Student: The target is a carrier domain-containing protein from Enterobacterales: MENNMMPGSALSSDLQLIRGELYAMLAYRLGRKKADIAGRLNLAADLYVDSLDWVEIEIGVAETFGVELKENDVASMQTVDDLLRFLVEALDAQRFNGK

The starting nanobody, numbered sequentially like the target, is: QVQLQESGGGLVQPGGSLRLSCAASGTTFSINVAGWYRQAPGKERELVASIARSGGTNYAESVEGRFTISRDNVKNTLYLQMNSLKPEDTAMYYCRDVFVESWGQGTQVTVSS

Co-folded model of the target and the binder:
């Protein structure tokens, strides 16, 4: 398991858990097999995510992780790994607030 | 501050069943993503089952159909029901919650005739 995506994050030990749930959610929402999801895939170019698909992803992220995606966050995301990185950071921030 | 405590492991014959439990002390489990990992000697820790905030479950391919993860938010407990156990399931099992920083001691599962 590679940790270079999350230097300094308190959630680095749970990367596998977060990635697994993210990939399952994306597969479900986008009508893909879980095995077809990989971090380097481009959301628009490889997974063909459009504006309607982003609505599904926003719902899925909120339901799966309790994290809200905002327009500014979405605008900067190109790959599945970008979304993973965002989720890790958001969950880390929630942990500080939730405790 | 929060401590995870795994229990329910033991020695079982192939084809047997075990139910693992994980409790949090100090504060409650979060109502977020949680899961079970296992680590066999000389191997990396691997995720075997997870449960999402909404209750959706996911499994490693090697355990799908045999293991069932569940969570009881009233008892603040995470479970792993393990059926049709195989020798390759032998490992130390750990629970995780995304909002708990420390690992527990784990619980040993040994599947041997």
């Amino acid at each position: 398991m590679e940790n270079n995506m999350m230097p300094g994050s308190a959630l680095s030990s749970d990367l596998q858990l977060i990635r697994g749930e993210l990939y399952a959610m994306l597969a479900y929402r986008l009508g893909r097999k879980k095995a077809d999801i990989a971090g380097r895939l481009n959301l628009a170019a490889d997974l063909y995510v459009d504006s309607l698909d982003w609505v599904e992803i926003e719902i899925g992220v909120a339901e799966t992780f309790g994290v809200e995606l905002k327009e500014n966050d979405v605008a900067s995301m190109q790959t599945v790994d970008d979304l993973l990185r965002f989720l890790v950071e958001a969950l880390d921030a929630q942990r500080f607030n939730g405790k | 501050q929060v401590q995870l405590q795994e229990s329910g492991g033991g020695l079982v014959q192939p084809g047997g069943s075990l139910r693992l439990s994980c409790a949090a002390s100090g504060t409650t489990f979060s109502i977020n993503v949680a899961g079970w990992y296992r680590q066999a000697p000389g191997k990396e820790r691997e995720l075997v089952a997870s449960i999402a905030r909404s209750g959706g479950t996911n499994y490693a391919e090697s355990v799908e159909g045999r293991f069932t993860i569940s969570r009881d938010n009233v008892k603040n407990t995470l479970y792993l029901q393990m059926n049709s156990l195989k020798p390759e399931d032998t490992a130390m099992y750990y629970c995780r919650d995304v909002f708990v920083e420390s690992w527990g001691q784990g619980t040993q599962v040994t599947v041997s005739s």

Tutor: Every structure and outcome here is a computational prediction, not a laboratory measurement.

Student: What does Gly35Asp do in the binder's CDR1?

Tutor: Gly35 only grazes target Leu17. The mutation is expected to reduce affinity greatly, and no reliable binding pose emerges. A charged side chain probably fits poorly beside that leucine. Glycine stays.

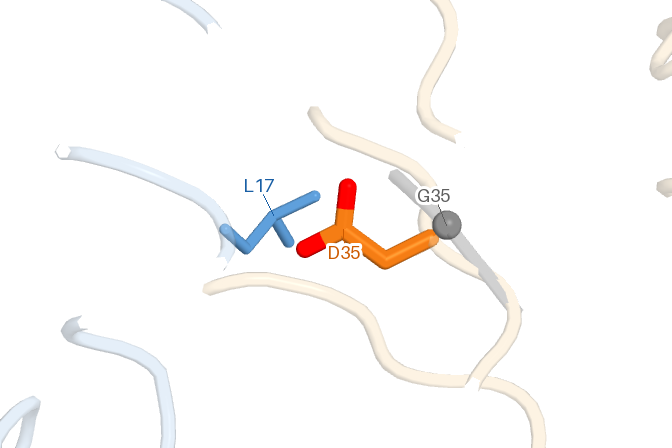
Gly35Asp is overlaid on the parent pose near target Leu17, with the old side chain gray, the new orange and target residues blue. These views use one predicted model apiece and draw its polar contacts as dashes; the text goes by what most predictions agree on, which may be fewer bonds.

Student: What about Ala34Ser in CDR1 with Asp97Met and Phe99Trp in CDR3?

Tutor: Ala34 and Asp97 brush target Leu17 and Asp14 respectively, while Phe99 rests against target Leu91, Gln94 and Arg95. This mutant is a predicted gain and becomes the parent sequence. Trp99 spreads across target Leu11, Ile18, Val88, Leu91, Asp92 and Arg95, and its backbone hydrogen-bonds to target Asp14. Broader packing and less negative charge near that aspartate may both contribute.

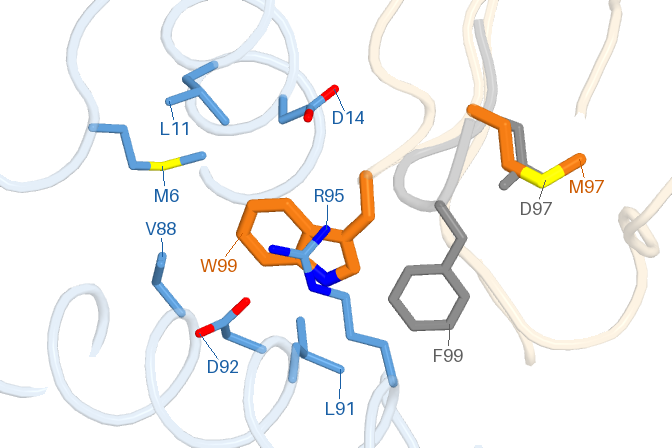
Phe99Trp and Asp97Met are shown in the mutant's pose near target Leu11, Asp14, Val88, Leu91 and Arg95.

Student: How do Ser34Lys, Arg53His and Arg96Ser fare together?

Tutor: Ser34 skims target Leu17, Arg53 in CDR2 pairs backbones with target Thr64, and Arg96 in CDR3 forms a salt bridge with target Asp14. The combination is computed to be very unfavorable and is dropped. With no dependable pose, the removed bridge and crowding by lysine are only possible causes.

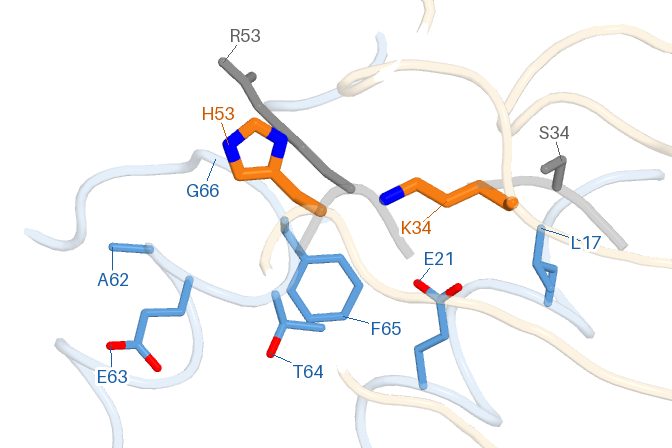
Arg53His and Ser34Lys appear with target Leu17, Glu21, Thr64 and Gly66.

Student: And Arg96Lys with Met97Phe?

Tutor: Besides its bridge, Arg96 contacts target Ala10 and Leu17; Met97 scarcely reaches target Asp14. The pair is expected to enhance affinity greatly and is carried forward. Lys96 keeps the bridge and lies against target Ser13 and Leu17, while binder Asn32 gains a hydrogen bond to the backbone of target Phe65. Phe97 hardly meets the target, so any contribution from it may come through loop shape.

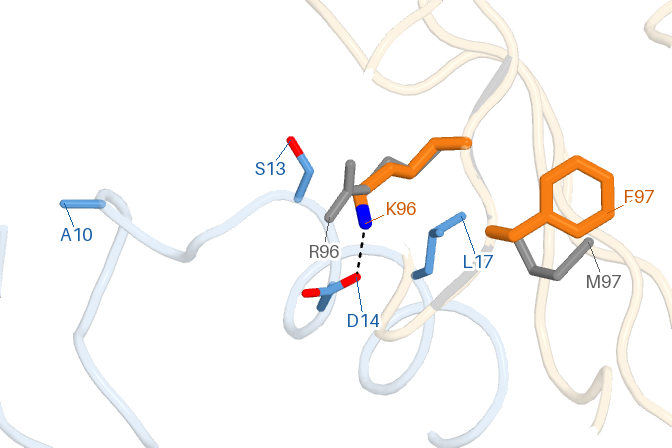
Arg96Lys and Met97Phe are drawn with target Ala10, Ser13, Asp14 and Leu17.

Student: What happens with Asn58Leu in CDR2?

Tutor: Asn58 sits against target Gly20 and Ala24 and hydrogen-bonds to target Lys34. The mutation is expected to hurt, so the parent sequence stands. Leucine contacts target Glu21 and Ala24, but its side chain cannot hydrogen-bond. Binder Ile51, Ser54 and Tyr59 also lose hydrogen bonds, which may add to the cost.

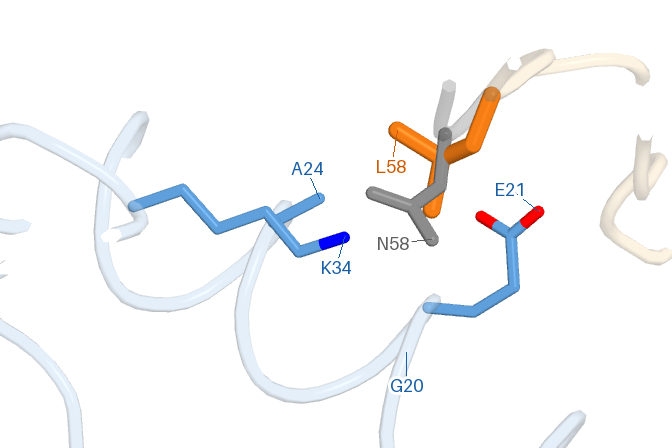
Asn58Leu is shown beside target Gly20, Glu21, Ala24 and Lys34.

Student: Suppose Asn58Leu comes with Ser54Asn and Trp99Met?

Tutor: Asn58 starts as before, Ser54 bonds to the backbone of target Glu63, and Trp99 covers the patch around target Leu91. This mutant is expected to be a stronger binder, and all three mutations stay. Asn54 pairs backbones with target Glu63 and nestles against it, flexible Met99 still covers target Val88 and Leu91, and binder Glu101 gains a salt bridge to target Arg95. Since Asn58Leu alone is a predicted loss, its companions probably compensate.

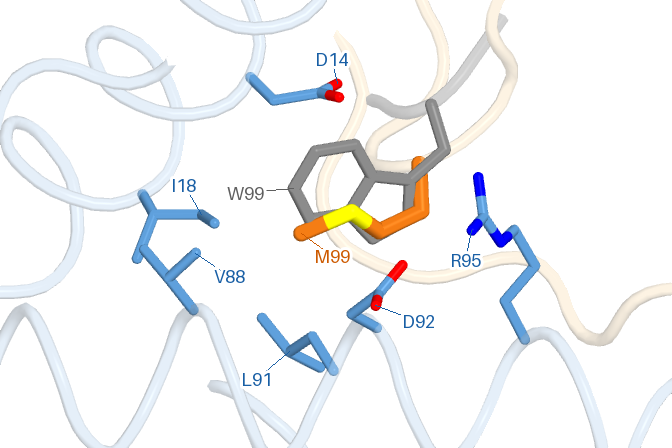
Trp99Met appears among target Asp14, Ile18, Val88, Leu91, Asp92 and Arg95.

Student: What does the reversal Lys96Arg do?

Tutor: Lys96 bridges to target Asp14 and touches target Ala10, Ser13 and Leu17. Predicted affinity is essentially unchanged, and lysine stays. Arginine makes the same bridge, suggesting that either positive side chain serves here.

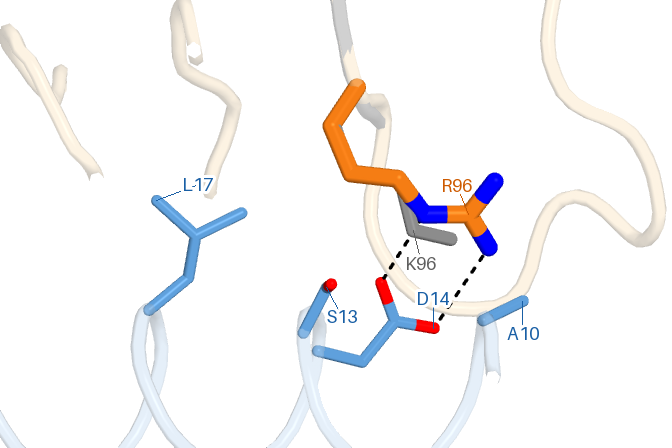
Lys96Arg is drawn beside target Ala10, Ser13, Asp14 and Leu17.

Student: How about Val33Thr and Arg53Lys?

Tutor: Val33 in CDR1 contacts target Leu17, Glu21 and Phe65, while Arg53 lies along target Thr64 to Gly66. The pair is computed to be unfavorable and is set aside. Lys53 preserves its contacts, but Thr33 keeps only target Leu17. A hydroxyl may suit this largely nonpolar spot poorly, though the two effects are not separated.

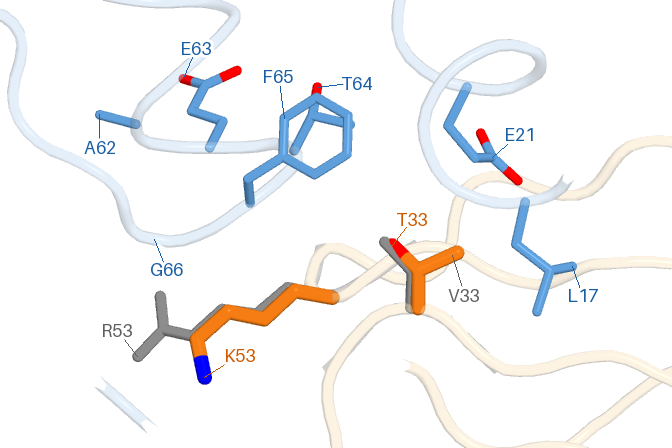
Arg53Lys and Val33Thr appear with target Leu17, Glu21, Thr64, Phe65 and Gly66.

Student: What follows from Ser34Gly, Lys96Tyr and Val98Tyr?

Tutor: Ser34 grazes target Leu17, Lys96 pairs with target Asp14, and Val98 presses on target Leu17 and Ile18. A large loss is predicted, so none is kept. Tyr96 offers a hydrogen bond in place of the salt bridge, and Tyr98 leaves target Leu17 while reaching target Leu91. Lost charge pairing and added bulk are both plausible causes.

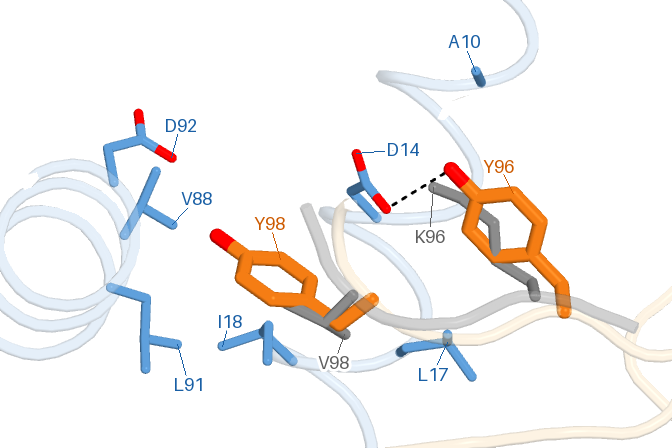
Lys96Tyr and Val98Tyr are shown with target Asp14, Leu17, Ile18 and Leu91.

Student: And Leu58Gln alone?

Tutor: Leu58 lies over target Gly20, Glu21 and Ala24. The mutation is computed to be roughly neutral, and leucine remains. Glutamine keeps target Ala24 and hydrogen-bonds to target Lys34, perhaps an even exchange of packing for polar contact.

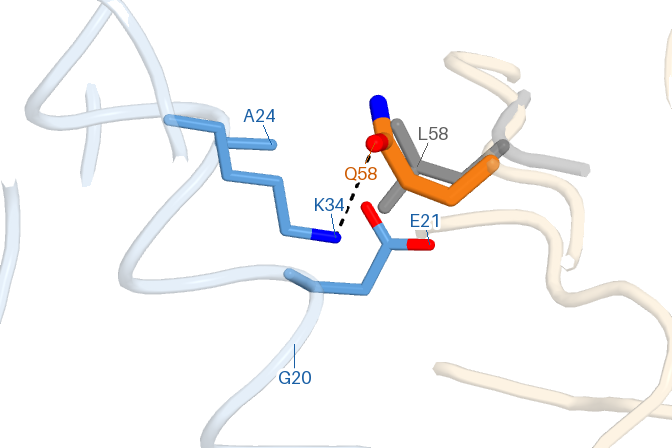
Leu58Gln appears beside target Gly20, Glu21, Ala24 and Lys34.

Student: What about Glu101Ser in CDR3?

Tutor: Glu101 forms a salt bridge with target Arg95. The mutant is expected to bind about as well as the parent sequence, which is retained. Serine loses the bridge and merely brushes target Ala10. That bridge may be worth little, as is common when water competes for the charges.

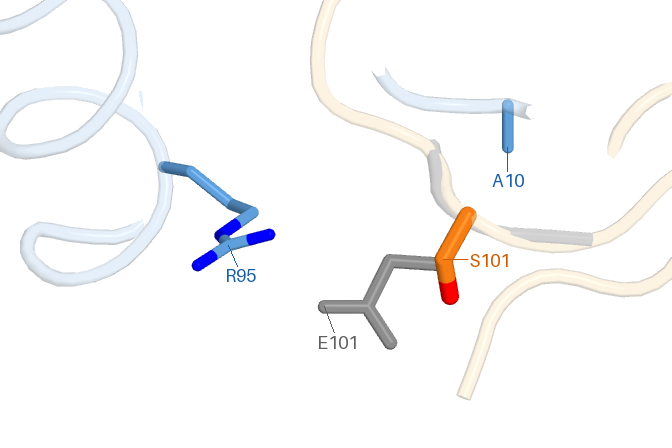
Glu101Ser is drawn with target Ala10 and Arg95.

Student: How do Asn32Leu and Val98Thr compare with the parent sequence?

Tutor: Asn32 leans on target Phe65 and bonds to its backbone; Val98 meets target Leu17 and Ile18. Together the mutations are expected to reduce affinity and are discarded. Leu32 finds no lasting contact, while Thr98 keeps both nonpolar neighbors. The missing hydrogen bond could be responsible, as could a hydroxyl placed against hydrocarbon.

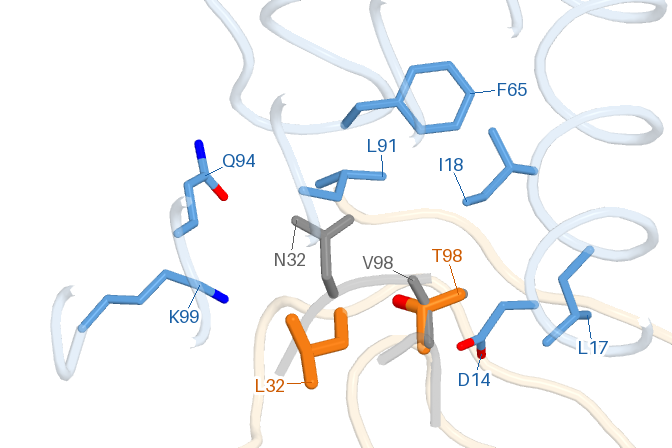
Val98Thr and Asn32Leu are shown with target Leu17, Ile18, Phe65 and Leu91.

Student: What does Gly56His do in CDR2?

Tutor: Gly56 makes only glancing contact with target Glu21. Histidine is expected to help and joins the parent sequence. It hydrogen-bonds to that glutamate, and binder Asn54 takes over from Ala52 against target Thr64. The likely benefit is an extra partner for the carboxylate, from a position that had no side chain.

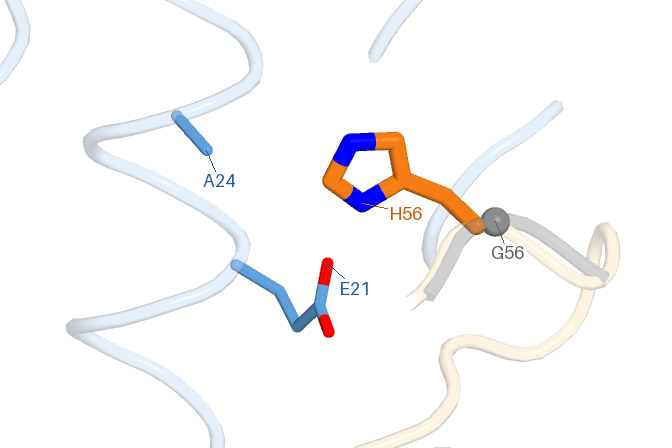
Gly56His appears near target Glu21 and Ala24.

Student: Then what of Arg53Lys, Asn54Ser and Leu58Gln?

Tutor: Arg53 and Asn54 pair backbones with target Thr64 and Glu63 respectively, and Leu58 covers target Gly20, Glu21 and Ala24. This mutant is expected to be a much weaker binder and is dropped. The backbone bonds survive, but Ser54 lacks the contact with target Thr64. Gln58 bonds to target Gly20, Glu21 and Lys34, while binder His56 loses its bond. The two may compete for the glutamate, though the contacts hardly explain so large an effect.

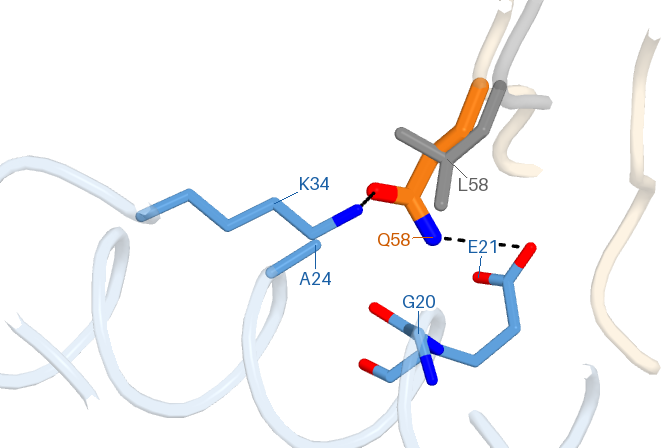
Leu58Gln is drawn against target Gly20, Glu21, Ala24 and Lys34.

Student: And Asn32Gln, Leu58Phe and Glu101Gln?

Tutor: Asn32 bonds to target Phe65, Leu58 rests on the helix around target Glu21, and Glu101 bridges to target Arg95. The set is expected to hurt considerably and is not adopted. Both glutamines make only faint contacts, and Phe58 shifts to target Lys34. Since losing the bridge appears harmless in Glu101Ser, binder positions 32 and 58 are the likelier causes.

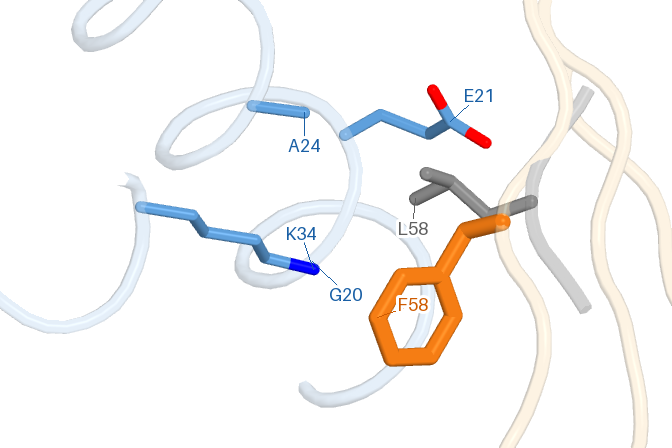
Leu58Phe is shown with target Gly20, Glu21, Ala24 and Lys34.

Student: What happens with Gly35Lys, Ile51Glu and Lys96Glu?

Tutor: Gly35 and Ile51 lightly touch target Leu17 and Glu21 respectively, and Lys96 pairs with target Asp14. The result is a large predicted loss, with no trustworthy pose, so the parent sequence stays. Both new glutamates would face acidic target residues, and Lys35 may lack room.

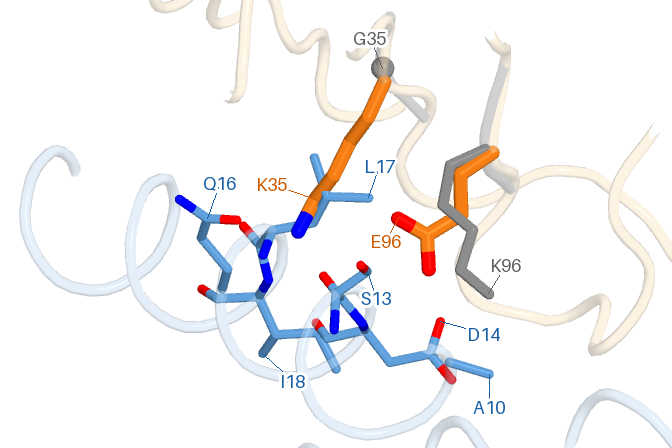
Lys96Glu and Gly35Lys are overlaid on the parent pose near target Ser13, Asp14, Gln16 and Leu17.

Student: How about Arg53Lys, Asn54Phe and Thr57Tyr?

Tutor: Arg53 and Asn54 run along target Glu63 to Gly66, while Thr57 just reaches target Glu21. These mutations are computed to be unfavorable and are left out. Backbone pairing persists, but Lys53 loses target Gly66, Phe54 loses target Thr64, and Tyr57 has no stable partner. The rings seem to add bulk without useful packing.

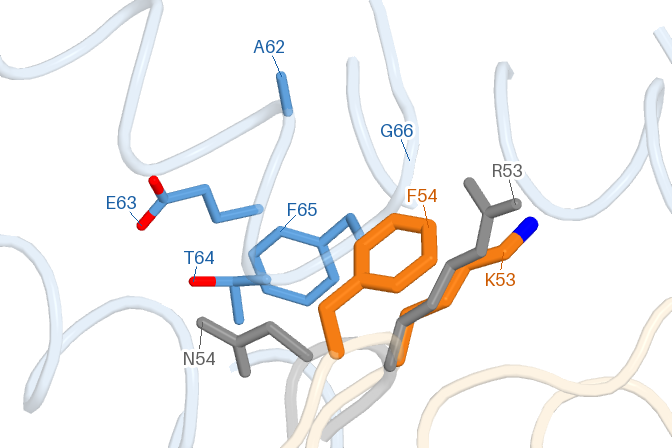
Arg53Lys and Asn54Phe appear alongside target Ala62 through Gly66.

Student: What do Ala52His, Arg53Asn and Leu58Tyr give?

Tutor: Ala52 and Leu58 both touch target Glu21, and Arg53 pairs backbones with target Thr64. The combination is expected to reduce affinity sharply and is rejected. No convincing pose is found, so crowding by the two rings is only a guess.

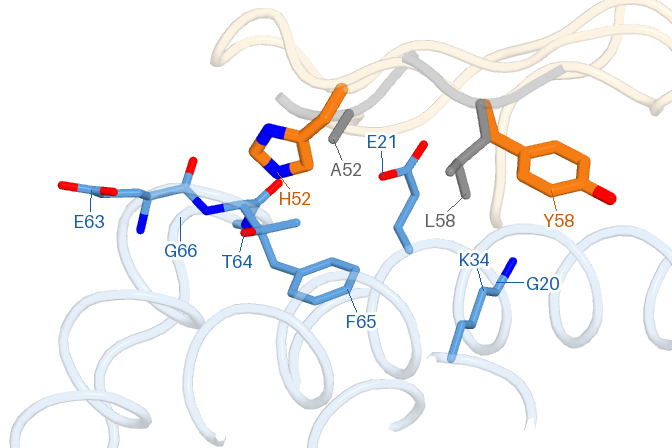
Leu58Tyr and Ala52His are overlaid on the parent pose near target Gly20, Glu21, Lys34 and Thr64.

Student: And Val33Ile, Leu58Asn and Met99Tyr?

Tutor: Val33 meets target Leu17 and Phe65, Leu58 lies by target Glu21, and Met99 covers the patch around target Leu91. This mutant is expected to be a far weaker binder and is not kept. Ile33 adds target Ile18 and Glu21, Asn58 bonds to target Gly20 and Lys34, and Tyr99 bonds to the backbone of target Val88. Binder His56, however, loses its bond to target Glu21. The new contacts may disturb the existing fit, but they give no clear explanation.

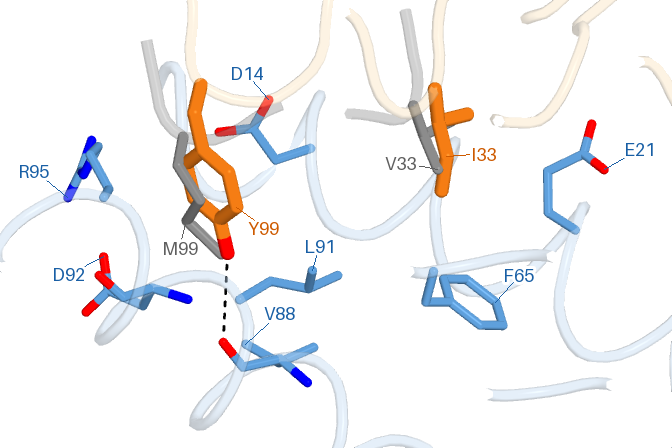
Met99Tyr and Val33Ile are drawn with target Glu21, Phe65, Val88, Leu91 and Arg95.

Student: Which design comes out best overall?

Tutor: The one carrying Ala34Ser, Ser54Asn, Gly56His, Asn58Leu, Arg96Lys, Asp97Phe and Phe99Met. It has a confidently modelled interface and is expected to be a far stronger binder than the start: QVQLQESGGGLVQPGGSLRLSCAASGTTFSINVSGWYRQAPGKERELVASIARNGHTLYAESVEGRFTISRDNVKNTLYLQMNSLKPEDTAMYYCKFVMVESWGQGTQVTVSS

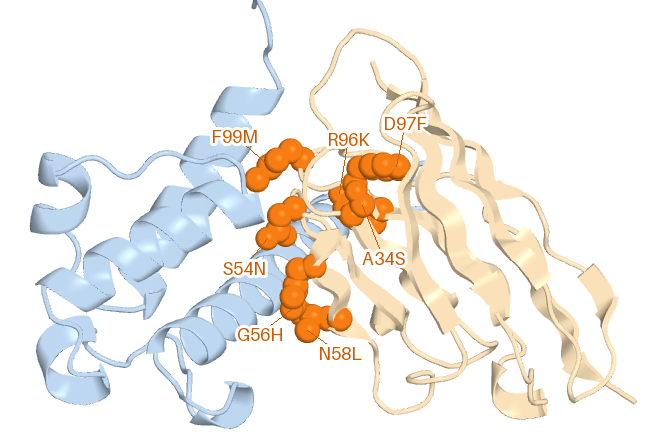
The final complex shows the target in pale blue, the binder in pale orange and the mutated side chains as orange spheres.

Student: So what does this target want from a binder?

Tutor: The predictions favor compact nonpolar side chains, Val33 and Val98, around target Leu17, and lysine or arginine at binder position 96 facing target Asp14. Methionine or tryptophan at binder position 99 suits target Val88 and Leu91. Hydrogen bonds complete the fit: binder Ser50 and His56 engage target Glu21, while binder Asn32, Arg53 and Asn54 hold the target backbone from Glu63 to Phe65. Binder position 101 tolerates serine, and position 58 depends on its neighbors.

They argue against charge at binder position 35. Less firmly, because those mutations come in groups, they also disfavor acids facing target Asp14 or Glu21, threonine replacing either valine, and bulky rings at binder positions 52, 54, 58 and 98.